# Mutating a minibinder against a reverse transcriptase domain protein

The target is the reverse transcriptase Ty1/copia-type domain-containing protein of Austropuccinia psidii MF-1.

Target sequence, possibly a single domain: MLGVKITHDKNFISLDQQHFIESLLKLYGMGKCKPVSTPLPPQAHMGPASEDELARFKELKISYRSAIGSINYLSTASRPDLSYAVSSLSQFLENPGINHWNNFLHVLKYLNGSQDVGLV

Starting minibinder: GSEVKAALQDLKVAVEMVVYQDRRLERAGASKKERKRALRGPFEGIKREFRRAQRKMSPEDSEELYRRFREFLPEMAKENPDLRDDLFEIVRDQ

The two are predicted to dock like this:
């Protein structure tokens, strides 16, 4: 750890977080998504992926690990409200399915609607 | 094709995370020297992953990955001038 002092500045944190979130939305094709109000859907389908769900995700040719890593970094940096979603999604790094991917996209929709939220 | 897109996405995310880390360190009061030291490992990691991705690709896909990744870096460097040299160092050996 760098041991640096954390300075509370709502405008600085919001601008940096906003830029990072917008970059993630763009990278994952969610630039104009409709926002949602919770990190995960109610009763999210978070169980182990079926063989069909595994195959459907593999066809996307997307790194699930990089996607989860990005929101994990955001969770530790300024968004502790993501902690449960990140922890839950991290259980499937070895065998992600399209169900887990859709839950990740829901997190991005939530971030789109809450870019001003976070540690100051 | 699709392997280039996935690798490029991974590299872009890695760059964005390092940029965000730099901004948070600066806001927390870290000097430019301290930030450069802290980010040296992360930047070397991106460089290593870039080379690793290229070695797993055809020469055509490797060139396409390089071209697309190099097109991404100038905008990042413009918005983050303290990181300009580190950003372009990722692809310098191409």
């Amino acid at each position: 750890m760098l041991g640096v002092k954390i300075t509370h500045d709502k405008n600085f944190i919001s601008l940096d977080q906003q830029h990072f979130i917008e970059s993630l939305l763009k990278l994952y094709g969610m630039g104009k998504c409709k926002p949602v109000s919770t990190p995960l859907p109610p009763q999210a389908h978070m169980g182990p992926a079926s063989e069909d769900e595994l195959a459907r995700f593999k066809e996307l040719k997307i790194s699930y690990r990089s996607a989860i890593g990005s929101i994990n970094y955001l969770s530790t940096a300024s968004r502790p409200d993501l902690s449960y979603a990140v922890s839950s999604l991290s259980q499937f790094l070895e065998n992600p399915g399209i169900n887990h991917w859709n839950n990740f996209l829901h997190v991005l929709k939530y971030l789109n609607g809450s870019q001003d939220v976070g540690l100051v | 094709g699709s392997e280039v897109k996935a690798a490029l996405q991974d590299l872009k995310v890695a760059v964005e995370m390092v940029v965000y880390q730099d901004r948070r360190l600066e806001r927390a009061g870290a000097s430019k020297k301290e930030r450069k030291r802290a980010l040296r490992g992360p930047f070397e990691g991106i460089k290593r992953e870039f080379r690793r991705a290229q070695r797993k690709m055809s020469p055509e896909d490797s060139e396409e990955l390089y071209r697309r990744f190099r097109e991404f870096l100038p905008e990042m460097a413009k918005e983050n001038p303290d990181l300009r040299d580190d950003l372009f160092e990722i692809v310098r050996d191409q």

Every structure and binding effect described here was computed, and none was measured.

## Step 1: Arginine in place of Glu16

The opening mutation put arginine in place of Glu16, on the binder's first helix. The starting design could not be placed reliably on the target, so the glutamate had no known partners.

The result was a predicted loss, and the starting design stayed. The binder's position remained uncertain, leaving no contacts to explain the drop.

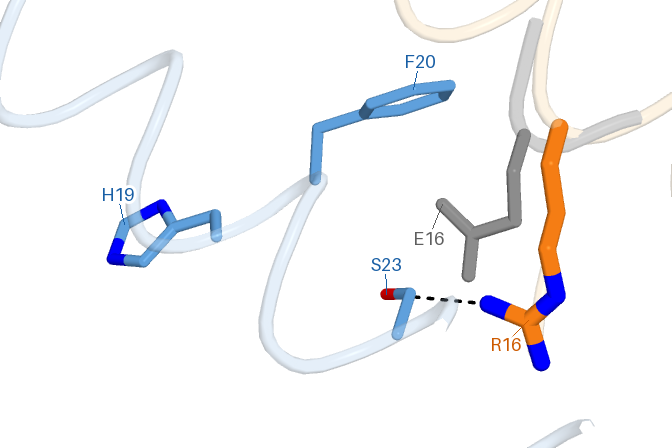
Arginine (orange) in place of Glu16 (gray), with the target's His19, Phe20 and Ser23 in blue. Each close-up shows one of several predicted models, with close polar atoms joined by dashes; the text goes by what most predictions agree on, which may be fewer bonds.

## Step 2: Leucine in place of Glu16

Next came leucine in place of the same glutamate, again in a design with no settled position on the target.

The modelled interface improved greatly, and this became the best design so far. The binder now docked convincingly, with Leu16 against Phe20 and Ser23 on a target helix. Covering a phenyl ring probably suits a nonpolar side chain better than glutamate or arginine, whose charges are costly to remove from water.

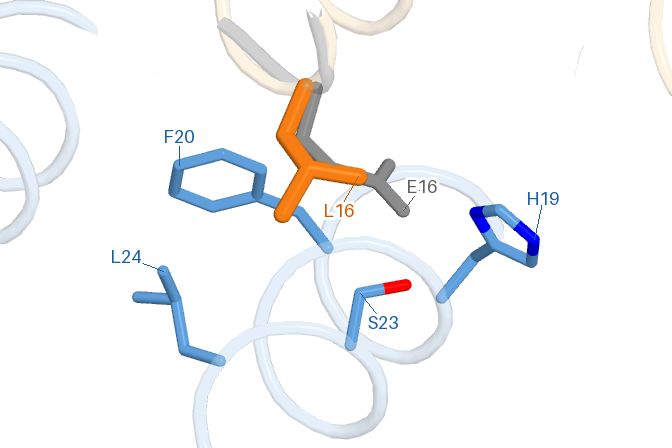
Leucine in place of Glu16, beside the target's His19, Phe20, Ser23 and Leu24.

## Step 3: Threonine in place of Tyr20

This step tried threonine in place of the binder's Tyr20, one helical turn along. The tyrosine lay against the target's Asp16, Gln17, Phe20, Tyr73 and Leu74 and hydrogen-bonded to its Ser78.

The mutant came out behind in the prediction and was dropped. Threonine reached only Tyr73. Nearby, the binder's Met17, Arg23 and Arg24 lost their respective contacts with the target's Phe20, Asp16 and Ala77 backbone. Threonine was probably too short to fill this hollow.

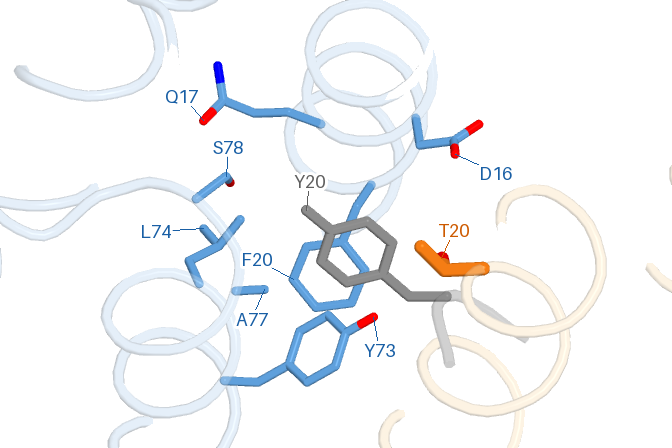
Threonine in place of Tyr20, with the target's Asp16, Gln17, Phe20, Tyr73, Leu74, Ala77 and Ser78.

## Step 4: Tyrosine in place of Met17, asparagine in place of Gln21

Two mutations arrived together on the first helix: tyrosine in place of Met17 and asparagine in place of Gln21. The methionine touched the target's Phe20 and Tyr73, and both old residues hydrogen-bonded to Tyr73 through the backbone.

Predicted affinity was far lower, so neither was kept. The binder no longer had a dependable position. A rigid ring may fit poorly where methionine could bend, but the two effects could not be separated.

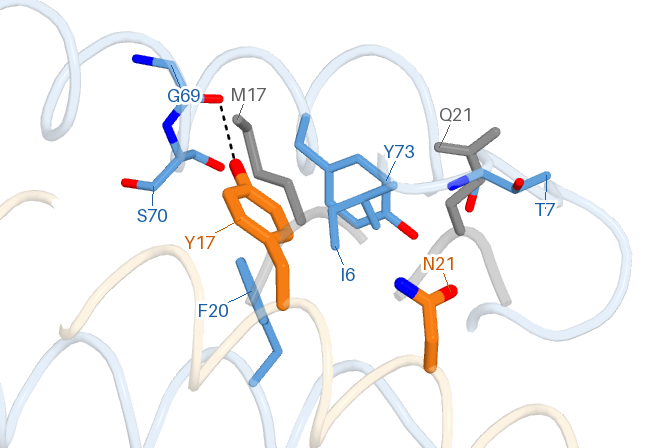
Tyrosine in place of Met17 and asparagine in place of Gln21, with the target's Ile6, Thr7, Phe20, Gly69, Ser70 and Tyr73.

## Step 5: Methionine in place of Pro42, alanine in place of Glu60

This pair put methionine in place of Pro42 on the binder's second helix and alanine in place of Glu60 on its third. Neither old residue touched the target consistently.

Together they gave a predicted gain, and both were carried forward. Met42 just grazed the target's Tyr73, Ala60 stayed out of the interface, and the binder's Gln21 gained a side-chain hydrogen bond to Tyr73. Removing a proline may have steadied the second helix, and alanine also favors helices, but neither mutation could claim the credit alone.

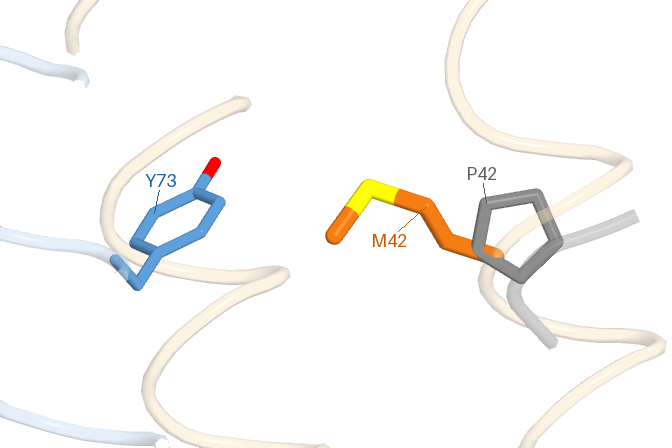
Methionine in place of Pro42, near the target's Tyr73.

## Step 6: Isoleucine in place of Ala6

Near the start of the binder's first helix, isoleucine went in place of Ala6, which only brushed Lys61 and Ser63 in a target loop.

The mutation was predicted to be advantageous and joined the best design so far. Ile6 rested fully against both loop residues. The binder's Gln9 gained a hydrogen bond to the Lys61 backbone, while its Lys5 lost one to the backbone of the target's Leu60. The larger side chain probably closed a gap that alanine had left open.

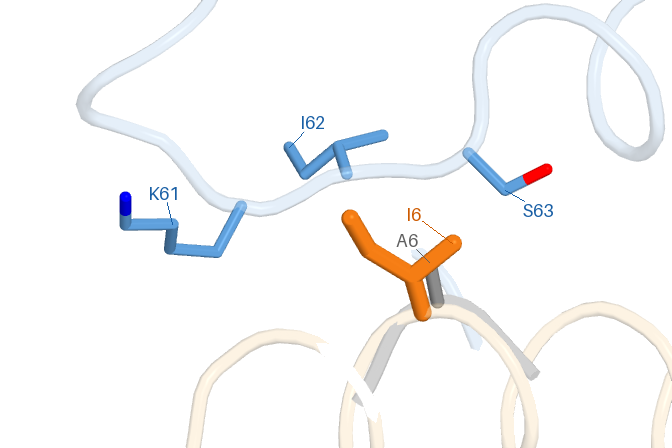
Isoleucine in place of Ala6, beside the target's Lys61, Ile62 and Ser63.

## Step 7: Alanine in place of Glu26

Toward the other end of that helix, alanine was tried in place of Glu26, which had no lasting contact with the target.

The prediction hardly moved, and Glu26 stayed. Alanine made no regular contact either, suggesting that this charge mattered little to the interface.

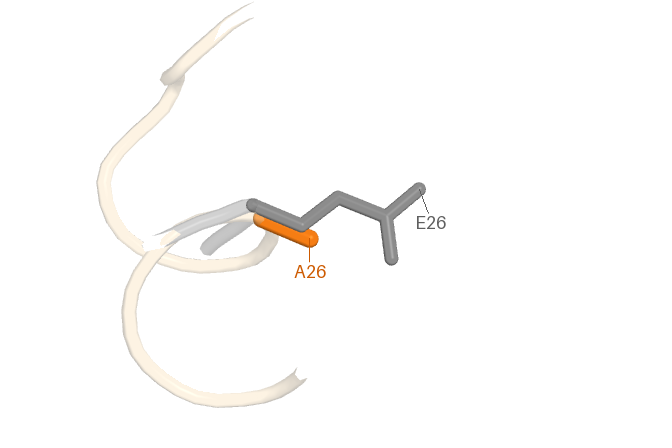
Alanine in place of Glu26, with no target residue near enough to draw.

## Step 8: Alanine in place of Glu71

On the binder's third helix, alanine went in place of Glu71, another residue without a steady partner on the target.

This was predicted to be tolerated but brought no advantage, so it was not adopted. The alanine also stayed clear of the target, which probably accounts for the unchanged result.

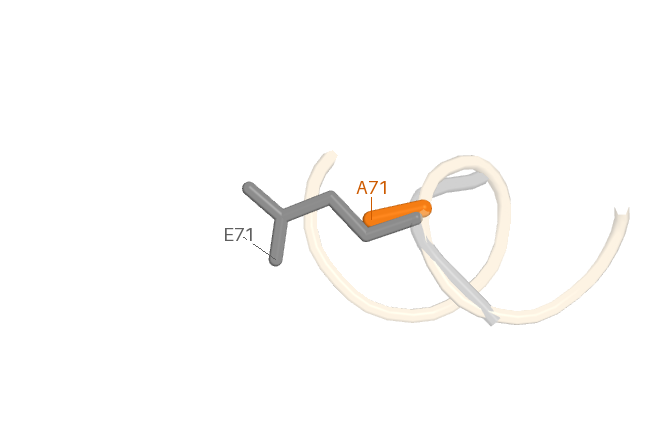
Alanine in place of Glu71, too far from the target for any of its residues to appear.

## Step 9: Phenylalanine in place of Leu8

This step put phenylalanine in place of Leu8, which sat on the binder's first helix without consistently touching the target.

The modelled interface deteriorated, and leucine was retained. Phe8 did not engage the target either, so contacts did not explain the loss. The ring may have disturbed packing within the binder.

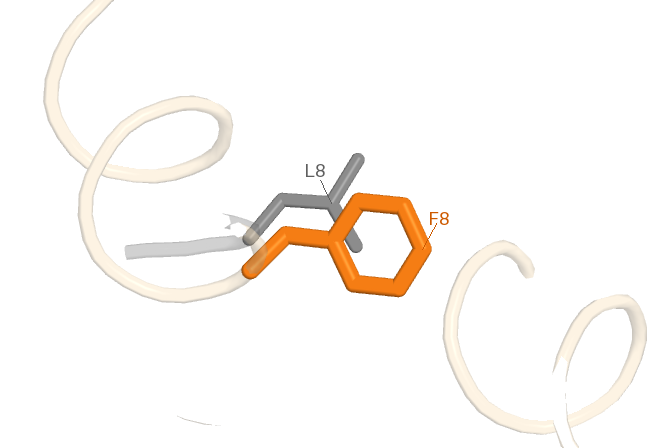
Phenylalanine in place of Leu8, with no target residue in drawing range.

## Step 10: Arginine in place of Gln21

Arginine was then tried in place of the binder's Gln21, which hydrogen-bonded to the target's Tyr73.

The two designs came out about level in the prediction, and Gln21 stayed. Arginine only skimmed Tyr73, and the binder's Met17 lost contact with the target's Phe20. The glutamine's hydrogen bond was apparently dispensable, perhaps because water can satisfy the same groups.

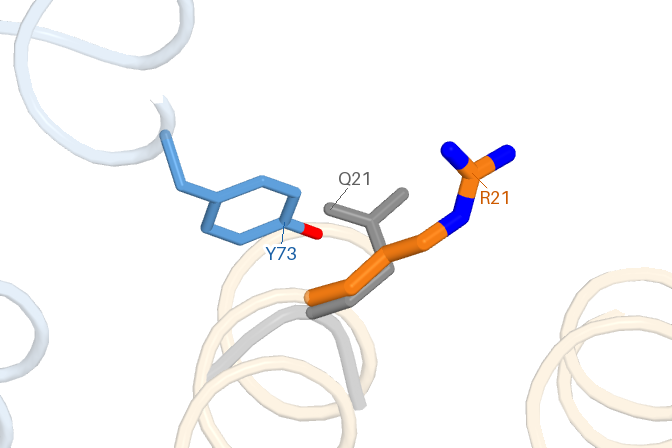
Arginine in place of Gln21, next to the target's Tyr73.

## Step 11: Leucine in place of Ile6, tyrosine in place of Met17

This step combined leucine in place of Ile6 with tyrosine in place of Met17. The isoleucine rested on the target's Lys61 and Ser63, while the methionine by now lay across its Phe20, Gly69, Ser70 and Tyr73.

A large predicted loss followed, and both were discarded. Leu6 kept the loop contacts and added the target's Ile62, but Tyr17 touched only Tyr73, from which the binder's Tyr20 and Gln21 came away. This pattern and step 4 cast suspicion on Tyr17, although it was never tested alone.

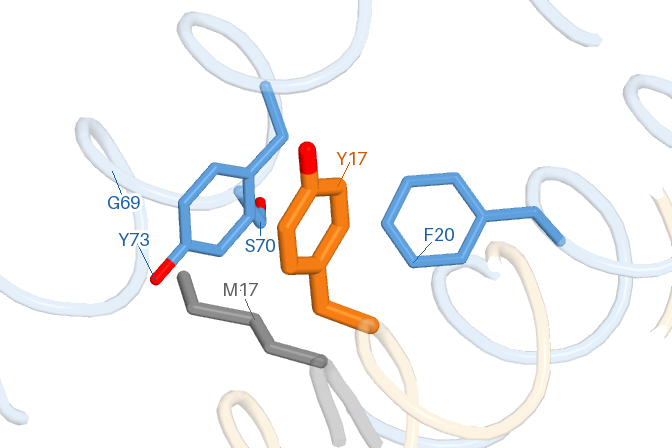
Tyrosine in place of Met17, with the target's Phe20, Gly69, Ser70 and Tyr73.

## Step 12: Methionine in place of Tyr20

Here methionine went in place of the binder's Tyr20, which touched the target's Asp16, Gln17, Phe20, Tyr73, Leu74 and Ala77 and hydrogen-bonded to Ser78.

Predicted affinity was essentially unchanged, and tyrosine was kept. Methionine still reached Asp16, Phe20, Tyr73 and Leu74. The binder's Arg27 gained a hydrogen bond to the backbone of the target's Phe12, while Gln9 lost its bond to the target's Lys61. Set beside threonine, this suggested that length and nonpolar surface mattered more here than the bond to Ser78.

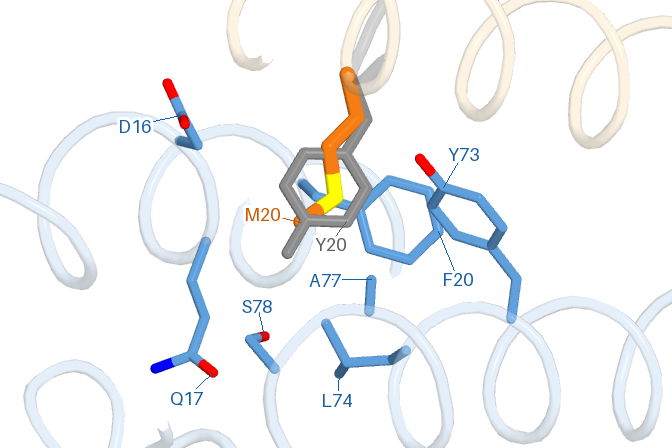
Methionine in place of Tyr20, among the target's Asp16, Gln17, Phe20, Tyr73, Leu74, Ala77 and Ser78.

## Step 13: Tryptophan in place of Ile6

The next mutation put tryptophan in place of the binder's Ile6, which lay against the target's Lys61 and Ser63.

The design came out far behind in the prediction and was set aside. Yet Trp6 touched Lys61, Ile62 and Ser63 and hydrogen-bonded to the Lys61 backbone, so its contacts did not account for the result. Possibly a space that suited isoleucine better than alanine could hold the double ring only under strain.

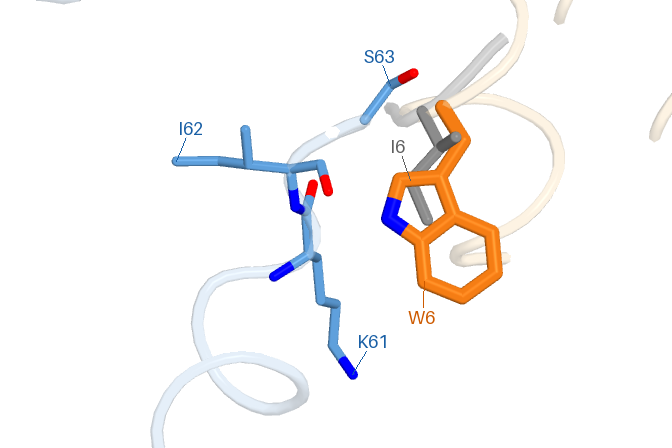
Tryptophan in place of Ile6, beside the target's Lys61, Ile62 and Ser63.

## Step 14: Glutamate in place of Ser2, isoleucine in place of Tyr20

This step paired glutamate in place of Ser2 with isoleucine in place of Tyr20. The serine touched the target's Lys61, and the tyrosine filled the hollow around its Phe20, Tyr73 and Leu74.

The modelled interface deteriorated sharply, and neither mutation survived. Glu2 still touched Lys61, but Ile20 reached only the target's Asp16, Phe20 and Tyr73. The binder's Met17 lost the target's Gly69 and Ser70, and Gln9 lost its bond to Lys61. Like threonine, isoleucine branches near the backbone and may lack the necessary reach, though Glu2 could share the blame.

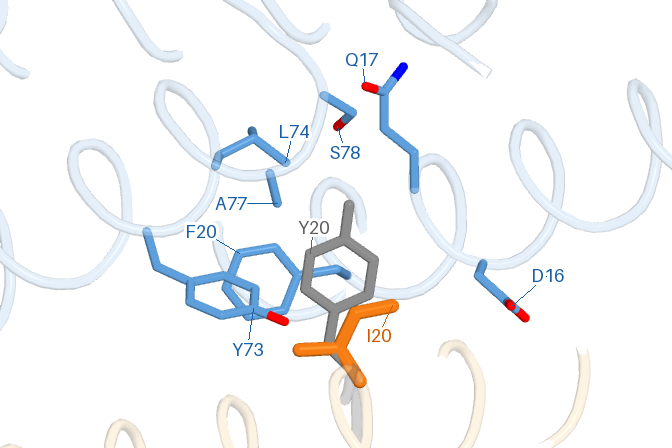
Isoleucine in place of Tyr20, with the target's Asp16, Gln17, Phe20, Tyr73, Leu74, Ala77 and Ser78.

## Step 15: Valine in place of Gln9

Valine was tried in place of the binder's Gln9, which hydrogen-bonded to the target's backbone at Lys61 and Ser63.

This was predicted to be highly damaging, so Gln9 remained. Valine settled against the target's Leu27 and Tyr28 instead, and the binder's Asp10 and Val13 stopped packing against the target's Ser66. Valine's side chain cannot form hydrogen bonds, so the binder probably lost an anchor to the loop that nonpolar contact could not replace.

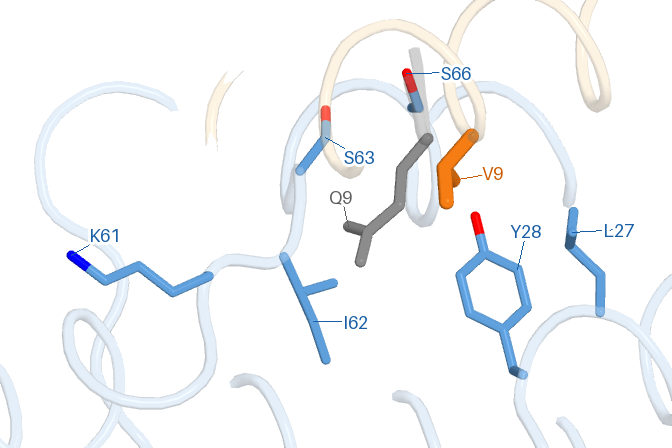
Valine in place of Gln9, with the target's Leu27, Tyr28, Lys61, Ile62, Ser63 and Ser66.

## Step 16: Proline in place of Lys12

Midway along the binder's first helix, proline went in place of Lys12, which leaned on the target's Leu27.

The predicted loss was large, and lysine stayed. The binder could no longer be placed with any certainty. Proline lacks the backbone NH that a helix needs, so it probably distorted the helix carrying most of the interface.

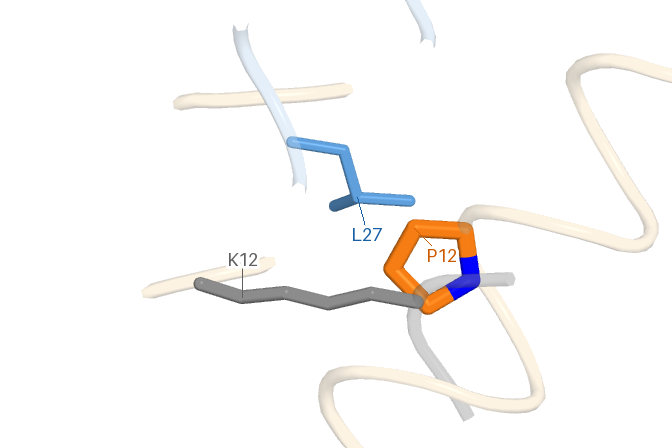
Proline in place of Lys12, near the target's Leu27.

## Step 17: Arginine in place of Met17

This step put arginine in place of the binder's Met17, which covered the target's Phe20, Gly69, Ser70 and Tyr73.

Predicted affinity was lower, and methionine was retained. Arginine still touched both aromatic rings but missed Gly69 and Ser70. Like tyrosine, it is bulkier and more polar than methionine, and probably could not lie as snugly against the target helix.

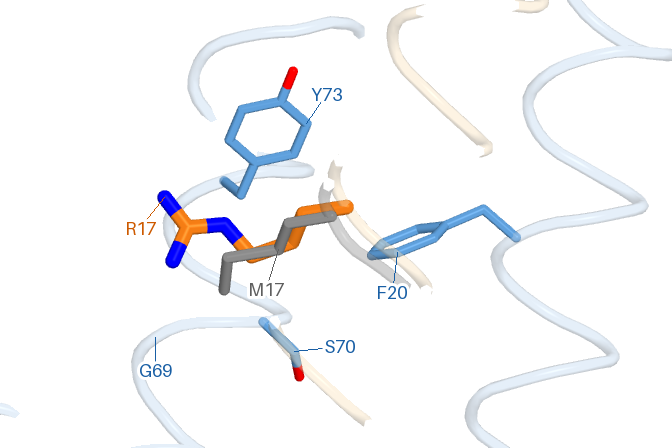
Arginine in place of Met17, with the target's Phe20, Gly69, Ser70 and Tyr73.

## The resulting design

The overall best design emerged at step 6, with isoleucine in place of Ala6, leucine in place of Glu16, methionine in place of Pro42 and alanine in place of Glu60. It came out far ahead of the start in the prediction, with a confidently modelled interface.

Final sequence: GSEVKIALQDLKVAVLMVVYQDRRLERAGASKKERKRALRGMFEGIKREFRRAQRKMSPADSEELYRRFREFLPEMAKENPDLRDDLFEIVRDQ

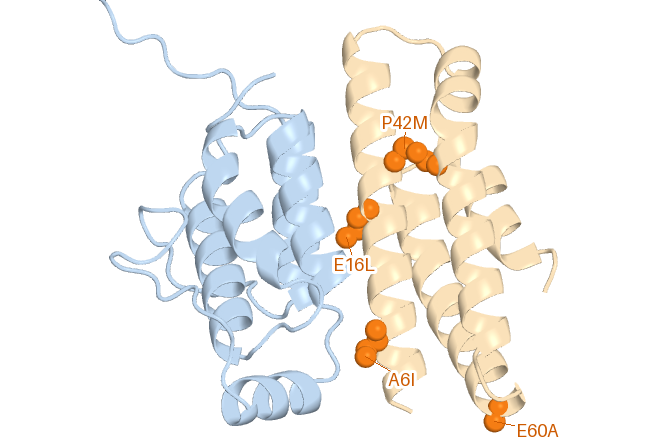
The final complex, with the target in pale blue, the binder in pale orange and side chains that differ from the start as orange spheres.

## What this target wants from a binder

The predictions favor an unbroken helix with a nonpolar center facing the target's Phe20 and Tyr73. On the binder, that means leucine at position 16, flexible methionine at 17, and a long side chain such as tyrosine or methionine at 20. Against the target's loop at Lys61 and Ser63, they favor medium-sized isoleucine at binder position 6 and a hydrogen-bonding glutamine at 9.

Other modelled contacts went untested. The binder's Asp10 hydrogen-bonded to the target's Ser63 and Ser66, and Val13 lay on its Ser66 and Ser70. Further along, the binder's Arg23 and Glu79 bonded to the target's His19, Arg24 bonded to its Ala77 backbone, and Arg27 formed a salt bridge with its Asp16. Binder positions 21, 26 and 71 each tolerated the substitution tried, while Met42 and Ala60 were favored only as a pair.

The predictions argue against charge at binder positions 16 and 17, a short side chain at 20, valine at 9, large rings at 6 and 8 and probably at 17, and proline in the middle of the binding helix.